The binder covers a patch on a phasin family protein from Hufsiella arboris where the end of a helix and the loop after it lie close to both ends of the chain. This surface mixes charged and hydrophobic side chains with exposed backbone. The binder is a nanobody, numbered sequentially along its chain.

Target sequence: MAILNVSDLLNTMLGAAKESAAEKWPVMKDLATLSFKNISQNLVQIELMKLKGTITEEQSKLLIEMQKNAFKMMLLAQETVGLLIVEHTLNAALDAVRAVVNTAVGWTII

Starting nanobody: EVQLVESGGGVVQPGGSLRLSCVASRITISGLDMAWYRQTPGNQRDWLATIRSNGATLYADSVKGRFTVSRDNAKNTVYLQMNSLRPEDTALYYCRDLDRYYWGQGTLVTVSS

This is the structural model for those sequences.
């Protein structure tokens, strides 16, 4: 049975990201929310695909790295925040869901 | 070498039942997610059911309510109980290790009147 839920993952990531970005959150919020929604959807899909045997651990890690890179590129393109804040915000969000995601999937993908 | 060996296939009438077994050797299944698939000639393997290492199960809509996957970690074995069999269930049935990607050789189930 799939454990991960898009809304739960998204809300958890947004909470951690808001705290980490602090006073920069307002200029990051809209794009970060879109990106974390995509990441949450991909994480749920990875669990479902693993349970049906249609994705490998290495493919899952690659998909996640692509999403992390897309987050960084999109936020830096705004030219309102630097890489350090963007990376810390992303890492805080991923850290907040790391245990539940990796446990649910059975692989260390984040 | 790791092996998954399916058994229990055979010929049954529509409405009948069969229990398939998948015995693993040189790999311990207790920490693994395991699954059953089937294949008909000219088609890709279709996923049927998964049993997680913690015992949780997931089924394809086509078999939900008729098939039951289970595991016996002490015997290093996964089972597929198939009830209310239909002619369209005729196929070669495979088990698979979803964590390390091993496949069994398959066991044939034929449902015919």
């Amino acid at each position: 049975m799939a454990i991960l839920n898009v809304s739960d993952l998204l809300n958890t990531m947004l909470g951690a990201a808001k705290e980490s970005a602090a006073e920069k959150w307002p200029v990051m919020k809209d794009l970060a929310t879109l990106s974390f929604k995509n990441i949450s959807q991909n994480l749920v899909q990875i669990e479902l695909m693993k349970l049906k045997g249609t994705i490998t651990e290495e493919q899952s890690k690659l998909l996640i790295e692509m999403q992390k890179n897309a987050f960084k590129m999109m936020l830096l393109a705004q030219e309102t925040v630097g890489l350090l804040i963007v990376e810390h915000t992303l890492n805080a969000a991923l850290d907040a869901v790391r245990a539940v995601v990796n446990t649910a999937v059975g692989w260390t993908i984040i | 070498e790791v092996q998954l060996v399916e058994s229990g296939g055979g010929v049954v009438q529509p409405g009948g039942s069969l229990r398939l077994s998948c015995v693993a050797s040189r790999i311990t299944i207790s920490g693994l997610d395991m699954a059953w698939y089937r294949q008909t000639p000219g088609n890709q393997r279709d996923w049927l059911a998964t049993i997680r290492s913690n015992g949780a199960t997931l089924y394809a809509d086509s078999v939900k309510g008729r098939f039951t996957v289970s595991r016996d970690n002490a015997k290093n074995t996964v089972y597929l109980q198939m009830n209310s069999l239909r002619p369209e269930d005729t196929a070669l049935y495979y088990c698979r290790d979803l964590d390390r990607y091993y496949w069994g050789q398959g066991t044939l189930v034929t449902v015919s009147s």

Nothing here has been tested at the bench: all structures and binding outcomes are computed predictions. Each candidate is built from and compared with the reference, the best design so far, which at first is the starting nanobody.

## Candidate 1

Thr57Lys/Leu98Ser changes the binder's Thr57 in CDR2, which grazes target Met1, and Leu98 in CDR3, which rests against target Leu51. Predicted affinity falls sharply, and the reference stands. The complex cannot be placed reliably, so the new contacts are unknown. A small, polar serine may cover the target's leucine poorly, though the added lysine could also contribute.

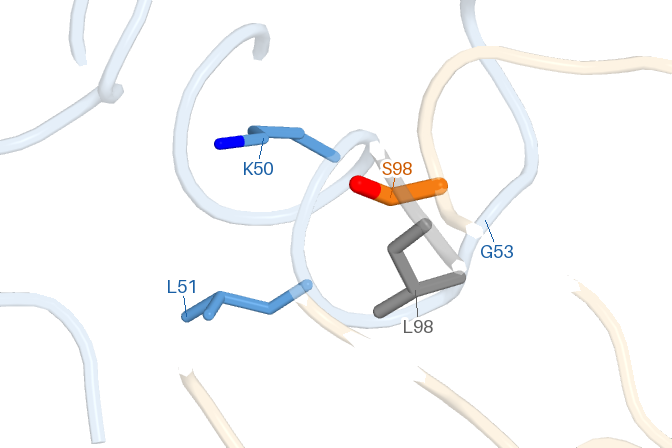
Leu98Ser near target Lys50, Leu51 and Gly53, with the old side chain in gray, the new one in orange and target residues in blue. These views use one predicted model apiece and draw its polar contacts as dashes; the text goes by what most predictions agree on, which may be fewer bonds.

## Candidate 2

Asp99Leu/Tyr101Val alters CDR3. The binder's Asp99 forms a salt bridge with target Lys50, while Tyr101 lies against target Thr56 and Trp107 and hydrogen-bonds to the backbone of Glu57. Predicted binding is reduced, so neither substitution is kept. The binding position becomes uncertain. Leucine offers the lysine no polar partner, a plausible cost that cannot be separated from the loss of the tyrosine.

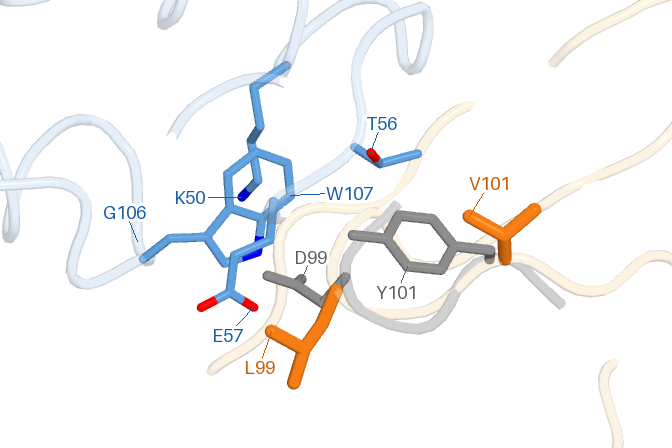
Asp99Leu/Tyr101Val beside target Lys50, Thr56, Glu57 and Trp107.

## Candidate 3

In Asp33Gln/Thr50Val, the binder gives up Asp33 in CDR1, also salt-bridged to target Lys50, and Thr50 in CDR2, hydrogen-bonded to the backbone of target Leu51. The modelled interaction gets much weaker, and the pair is dropped. No dependable arrangement emerges. Glutamine lacks the charge, and valine has threonine's shape without its hydroxyl, so either could break a polar link.

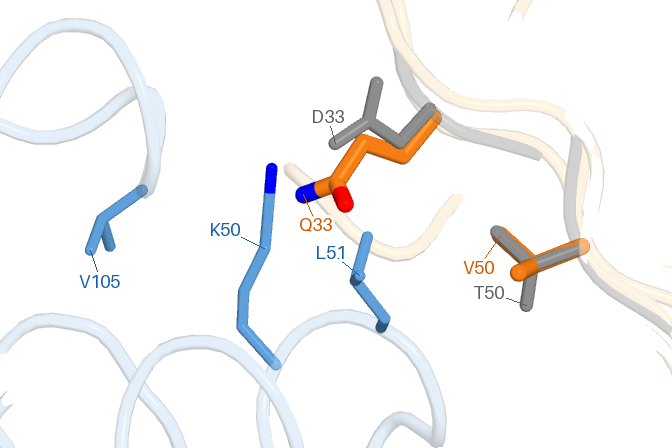
Asp33Gln/Thr50Val laid onto the reference pose, near target Lys50 and Leu51.

## Candidate 4

Asp33Asn/Asp99Glu changes both binder aspartates that pair with target Lys50. This candidate is predicted to bind far more weakly and is set aside. Its placement is unresolved. The substitutions look conservative, but one removes a charge and the other pushes a charge farther out, and the lysine's surroundings may not tolerate that combination.

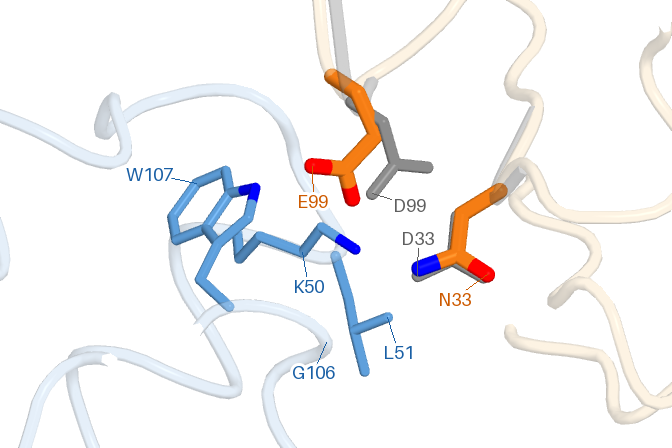
Asp33Asn/Asp99Glu overlaid on the reference pose, with target Lys50, Leu51 and Trp107.

## Candidate 5

Asp33Val/Leu58Met replaces the binder's CDR1 partner for target Lys50, along with a CDR2 leucine that brushes target Met1 and Leu51. Predicted affinity drops steeply, leaving the reference in place. There is no trustworthy pose to inspect. Methionine preserves hydrophobic character, so the likelier cause is valine's inability to pair with the lysine.

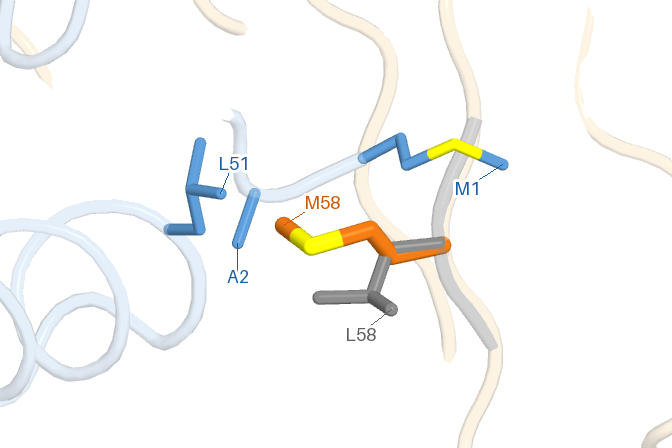
Leu58Met superimposed on the reference pose, near target Met1, Ala2 and Leu51.

## Candidate 6

Thr50Gly/Asp99Val removes the binder side chains that bond to the target's Leu51 backbone and Lys50 charge. Predicted binding is greatly reduced, and both substitutions are discarded. The nanobody finds no well-defined position. Neither new residue has a polar side chain, and glycine may also leave a gap.

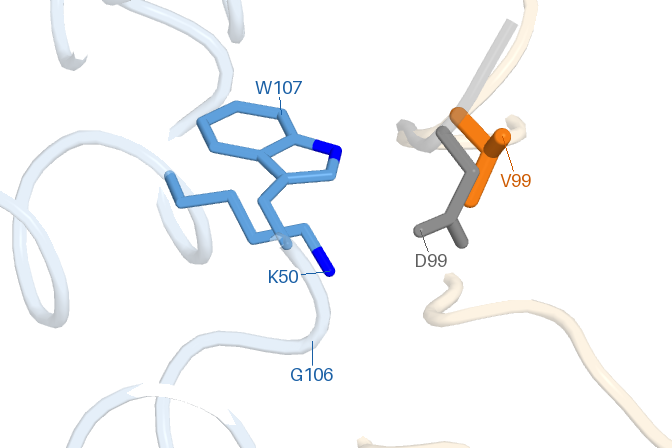
Asp99Val with target Lys50, Gly106 and Trp107.

## Candidate 7

Leu58Ile/Leu98Asp changes two binder leucines, the first lightly touching target Met1 and Leu51, the second packed against Leu51. The modelled interaction weakens considerably, so the reference is retained. The new contacts cannot be read with confidence. Burying a carboxylate against a leucine is generally costly, which makes Asp98 the stronger suspect.

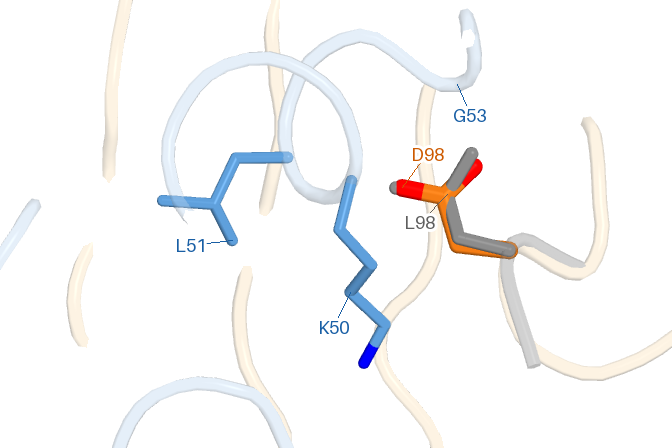
Leu98Asp laid onto the reference pose, beside target Lys50, Leu51 and Gly53.

## Candidate 8

Arg52Met/Tyr101Gln alters CDR2 and CDR3. The binder's Arg52 forms a salt bridge with target Glu47, lies along Leu51 and hydrogen-bonds to the Ala104 backbone, though it sits near the like charge of Lys50. Tyr101 meets target Thr56, Glu57 and Trp107. Predicted affinity falls a long way, and the pair is rejected. The pose is uncertain. Methionine could mimic arginine's hydrocarbon stem but not its charged, hydrogen-bonding tip, which may explain part of the loss.

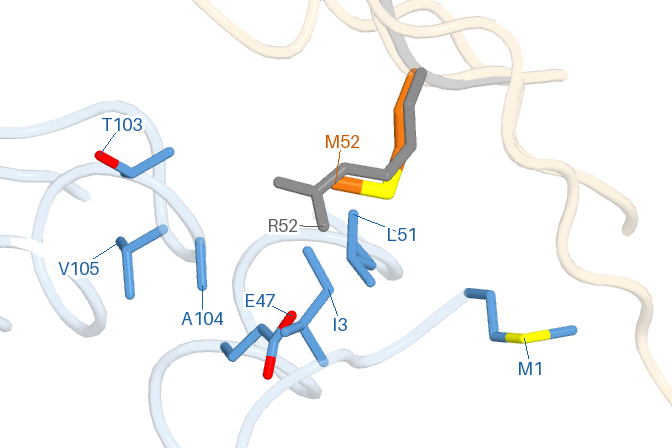
Arg52Met overlaid on the reference pose, among target Ile3, Glu47, Leu51 and Ala104.

## Candidate 9

Leu58Phe/Arg100Lys changes the binder leucine that skims target Met1 and Leu51, plus a CDR3 arginine with no persistent target contact. Predicted affinity rises, and this candidate becomes the reference.

The binder's Phe58 now sits firmly against target Leu51, while Lys100 stays out of steady contact. Elsewhere, binder Asp99 gains a hydrogen bond to target Trp107, and binder Arg52 loses its salt bridge with target Glu47. Fuller hydrophobic contact may help in this setting, but so may an indirect effect of Lys100 on CDR3.

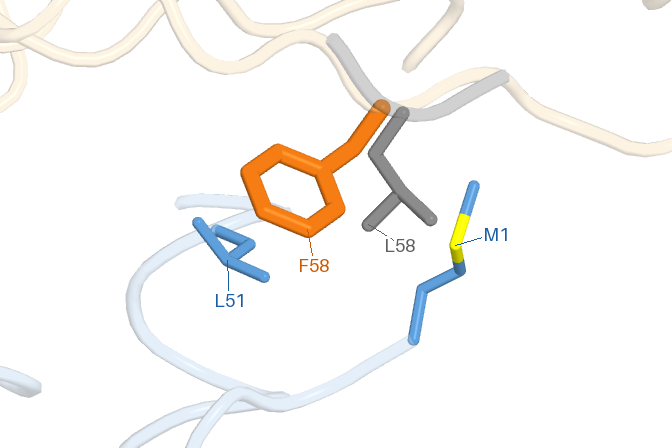
Leu58Phe next to target Met1 and Leu51.

## Candidate 10

Thr57Phe/Leu98Tyr puts rings in place of the binder's Thr57, now without steady target contact, and Leu98, which leans on target Leu51. The candidate is predicted to bind much more weakly and goes no further. No reliable pose is found. Tyrosine may be too bulky here. With the serine and aspartate results, this suggests a site suited to leucine's size and hydrophobicity, although each test includes another substitution.

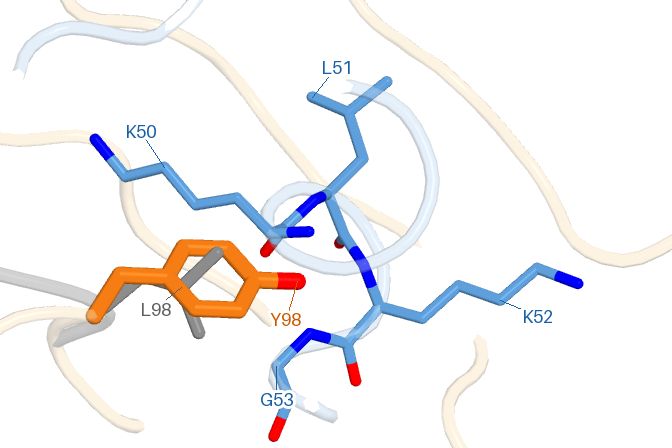
Leu98Tyr superimposed on the reference pose, near target Lys50, Leu51, Lys52 and Gly53.

## Candidate 11

Thr50Leu/Arg96Asn changes the binder's Thr50, which touches target Leu51 and bonds to its backbone, and Arg96 in CDR3, which bonds to the backbone of target Gly53. Predicted binding is strongly reduced, and the reference holds. The geometry of the complex is left in doubt. Leucine has no hydroxyl and asparagine has much less reach than arginine, so both backbone bonds are probably at risk.

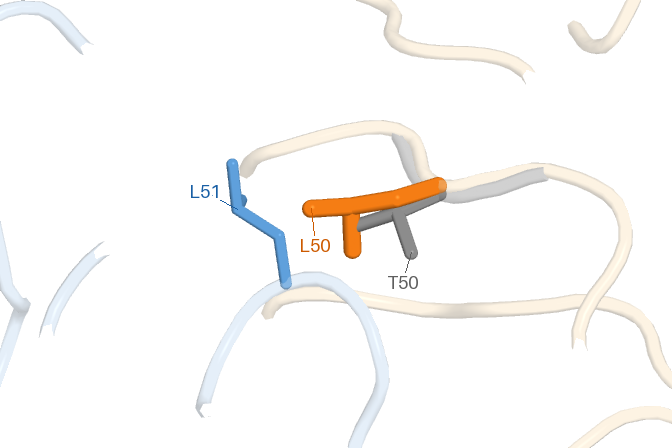
Thr50Leu laid onto the reference pose, beside target Leu51.

## Candidate 12

Asp99Asn/Tyr101Asp replaces the binder's Asp99, which pairs with target Lys50 and hydrogen-bonds to Trp107, and Tyr101, which contacts target Thr56, Glu57 and Trp107. The modelled interaction gets stronger, and both substitutions enter the reference.

Asn99 hydrogen-bonds to target Lys50 and the Gly106 backbone, and uses its own backbone to bond to Trp107. Asp101 makes no lasting contact. The binder's Arg52 regains its salt bridge with target Glu47 and no longer sits close to Lys50. Unlike aspartate, asparagine can both donate and accept hydrogen bonds, which may suit a site between a lysine and exposed backbone. The credit cannot be divided, but the tyrosine's contacts are dispensable in this combination.

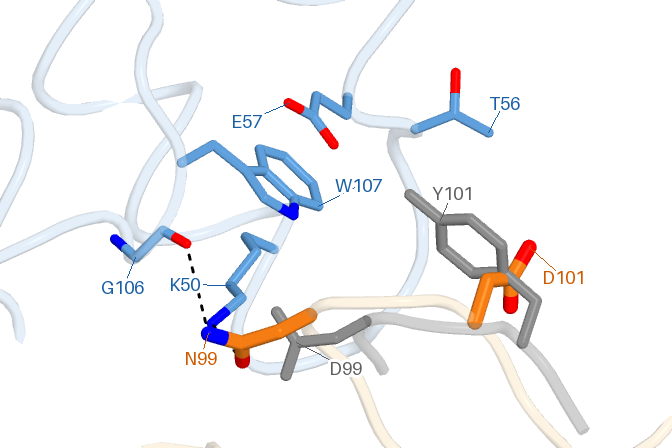
Asp99Asn/Tyr101Asp with target Lys50, Thr56, Glu57, Gly106 and Trp107.

## Candidate 13

Asp33Glu/Arg52Thr lengthens the binder's acidic partner for target Lys50 and shortens the residue that engages target Ile3, Glu47, Leu51 and Ala104. Predicted affinity falls heavily, so neither change is adopted. The complex has no settled pose. Threonine lacks arginine's charge and reach, which could be explanation enough, so this says little about glutamate at 33.

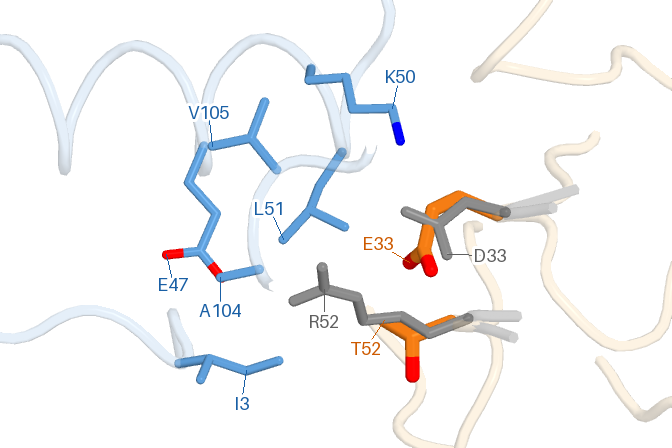
Asp33Glu/Arg52Thr among target Ile3, Glu47, Lys50, Leu51 and Ala104.

## Candidate 14

Thr50Ser/Arg96Tyr changes the binder residues that hydrogen-bond to the target backbone at Leu51 and Gly53, respectively. The modelled interaction becomes far weaker, and the reference stays.

Ser50 preserves the bond to target Leu51, but Tyr96 makes no steady contact. Binder Asn99 also loses its bond to target Gly106, while binder Leu98 gains contact with target Lys50. The missing arginine is the more likely cause, although threonine's methyl group may matter too.

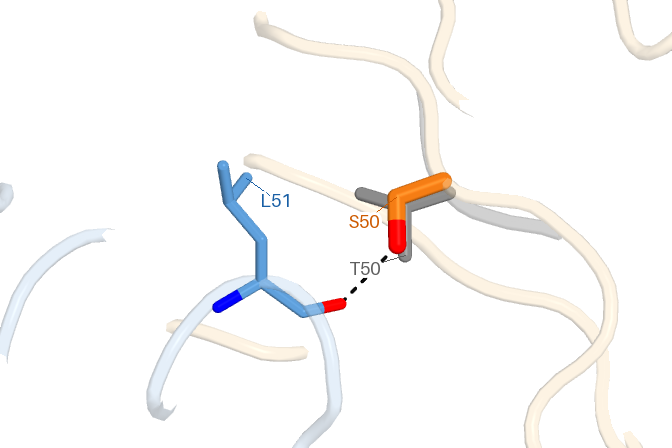
Thr50Ser beside target Leu51.

## Candidate 15

Arg52Ile/Asn54Ile alters CDR2, where the binder's Arg52 spans target Ile3, Glu47, Leu51 and Ala104, and Asn54 just reaches target Ile3. Predicted binding is severely reduced, and the candidate is abandoned. Its placement is unreliable. Isoleucine might suit the nearby hydrophobic side chains, but it cannot replace arginine's salt bridge or hydrogen bond.

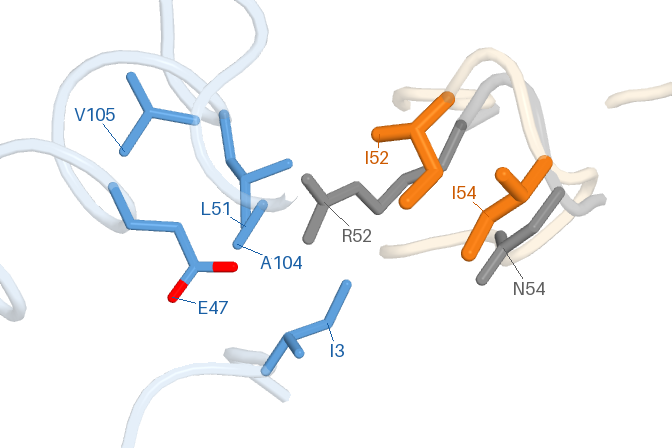
Arg52Ile/Asn54Ile near target Ile3, Glu47, Leu51 and Ala104.

## Candidate 16

Asp33Ser/Arg52Leu removes the binder charges that pair with target Lys50 and Glu47, along with the arginine's links to target Ile3, Leu51 and Ala104. This version is predicted to bind far more weakly and is not carried forward. No clear binding arrangement appears. Losing charge complementarity on both sides of the target's helix end is a plausible reason.

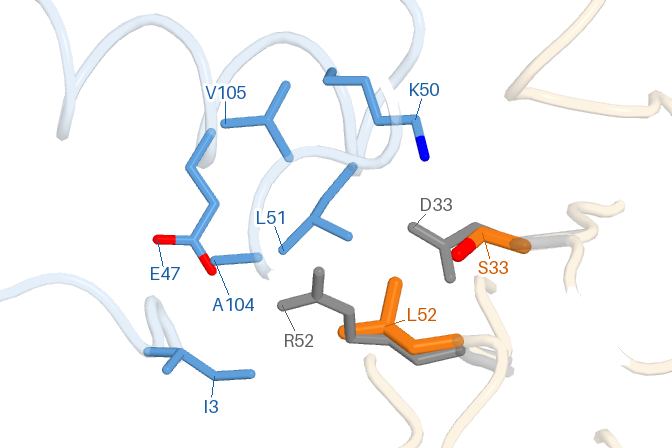
Asp33Ser/Arg52Leu overlaid on the reference pose, with target Ile3, Glu47, Lys50, Leu51 and Ala104.

## Candidate 17

Thr50Phe/Asn99Asp replaces the binder threonine bonded to the target's Leu51 backbone, and the asparagine linked to target Lys50, Gly106 and Trp107. Predicted affinity drops markedly, so the reference is unchanged. The pose cannot be trusted. Earlier references accommodate Asp99, which points toward the bulky Phe50 and its missing hydroxyl. However, Asp99 now has the binder's Asp101 nearby, so it may contribute.

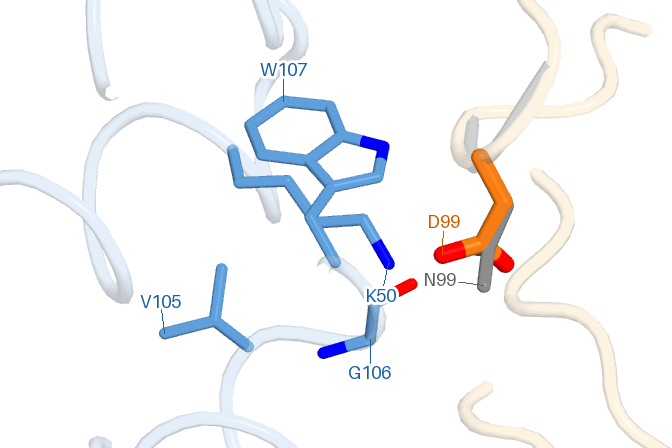
Asn99Asp laid onto the reference pose, near target Lys50, Gly106 and Trp107.

## Candidate 18

Leu32His/Phe58Leu changes a binder CDR1 residue with no steady target contact and restores leucine at 58, where phenylalanine lies against target Met1 and Leu51. Predicted binding is improved, making this the new reference.

The binder's Leu58 contacts target Met1, Leu51 and also Lys52, while His32 has no regular partner. Leucine may fit better now that CDR3 has changed, or histidine may influence the neighbouring Asp33. The contacts do not settle which. Phenylalanine's part in an earlier gain clearly does not make it essential.

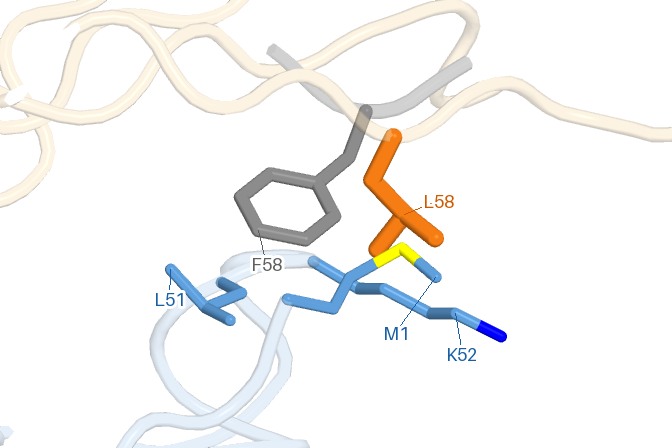
Phe58Leu against target Met1, Leu51 and Lys52.

## Candidate 19

Asn54Leu/Leu58Tyr changes the binder's Asn54, in slight contact with target Ile3, and Leu58, nestled against target Met1, Leu51 and Lys52. The modelled interaction gets weaker, and the pair is not kept.

Leu54 makes no steady contact. Tyr58 touches target Met1 and Leu51 and adds a hydrogen bond to the Met1 backbone, but no longer contacts Lys52. The binder's Arg52 is again close to target Lys50. That repulsion and the lost packing may outweigh the new bond, though either substitution could be responsible.

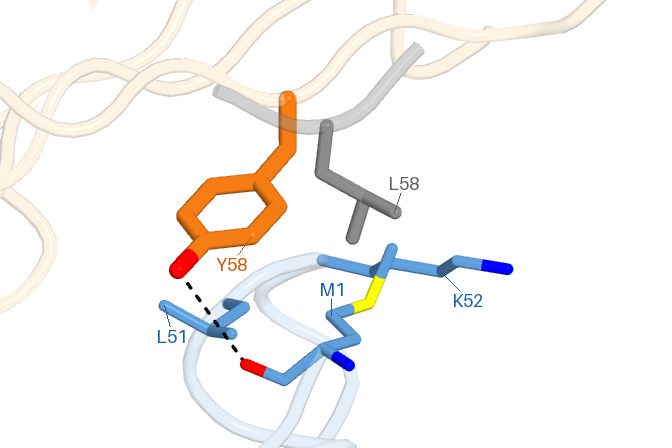
Leu58Tyr beside target Met1, Leu51 and Lys52.

## The resulting design

Candidate 18 is the best design overall. It carries Leu32His/Asp99Asn/Arg100Lys/Tyr101Asp relative to the start, has a confidently modelled interface and is predicted to bind far more tightly. Of the changed residues, only Asn99 steadily contacts the target, so some of the gain may be indirect.

Final sequence: EVQLVESGGGVVQPGGSLRLSCVASRITISGHDMAWYRQTPGNQRDWLATIRSNGATLYADSVKGRFTVSRDNAKNTVYLQMNSLRPEDTALYYCRDLNKDYWGQGTLVTVSS

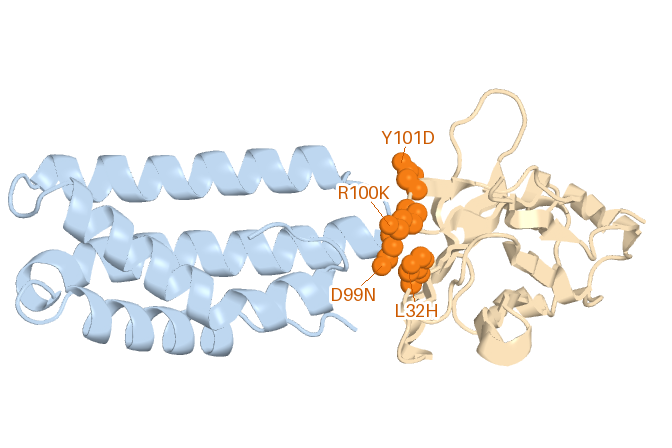
The final complex, with the target in pale blue, the binder in pale orange and side chains that differ from the start as orange spheres.

## What this target wants

The predictions favor a binder that surrounds target Leu51 with hydrophobic surface and satisfies the charges beside it. Leucine at binder position 98 and a hydrophobic residue at 58, leucine in the best design, provide that cover. The binder's Asp33 pairs with target Lys50, while Asn99 adds neutral hydrogen bonds to target Lys50 and Trp107. The long, positive Arg52 of the binder reaches target Glu47, lies against Ile3 and Leu51, and bonds to the backbone of Met1 and Ala104.

The target's exposed backbone also calls for polar partners: a small hydroxyl side chain at binder position 50 for target Leu51, and the long Arg96 for target Gly53. In the binder's framework, Tyr37 bonds to the backbone of target Lys52 and Trp47 lies against that residue, though neither is varied here.

Because substitutions come in pairs, these preferences remain inferences. The predictions disfavor replacing binder Asp33, Arg52 or Arg96, removing the hydroxyl at 50, putting polar or bulky residues at 98, and making 99 hydrophobic. They leave more room for change at binder positions 32, 58, 100 and 101.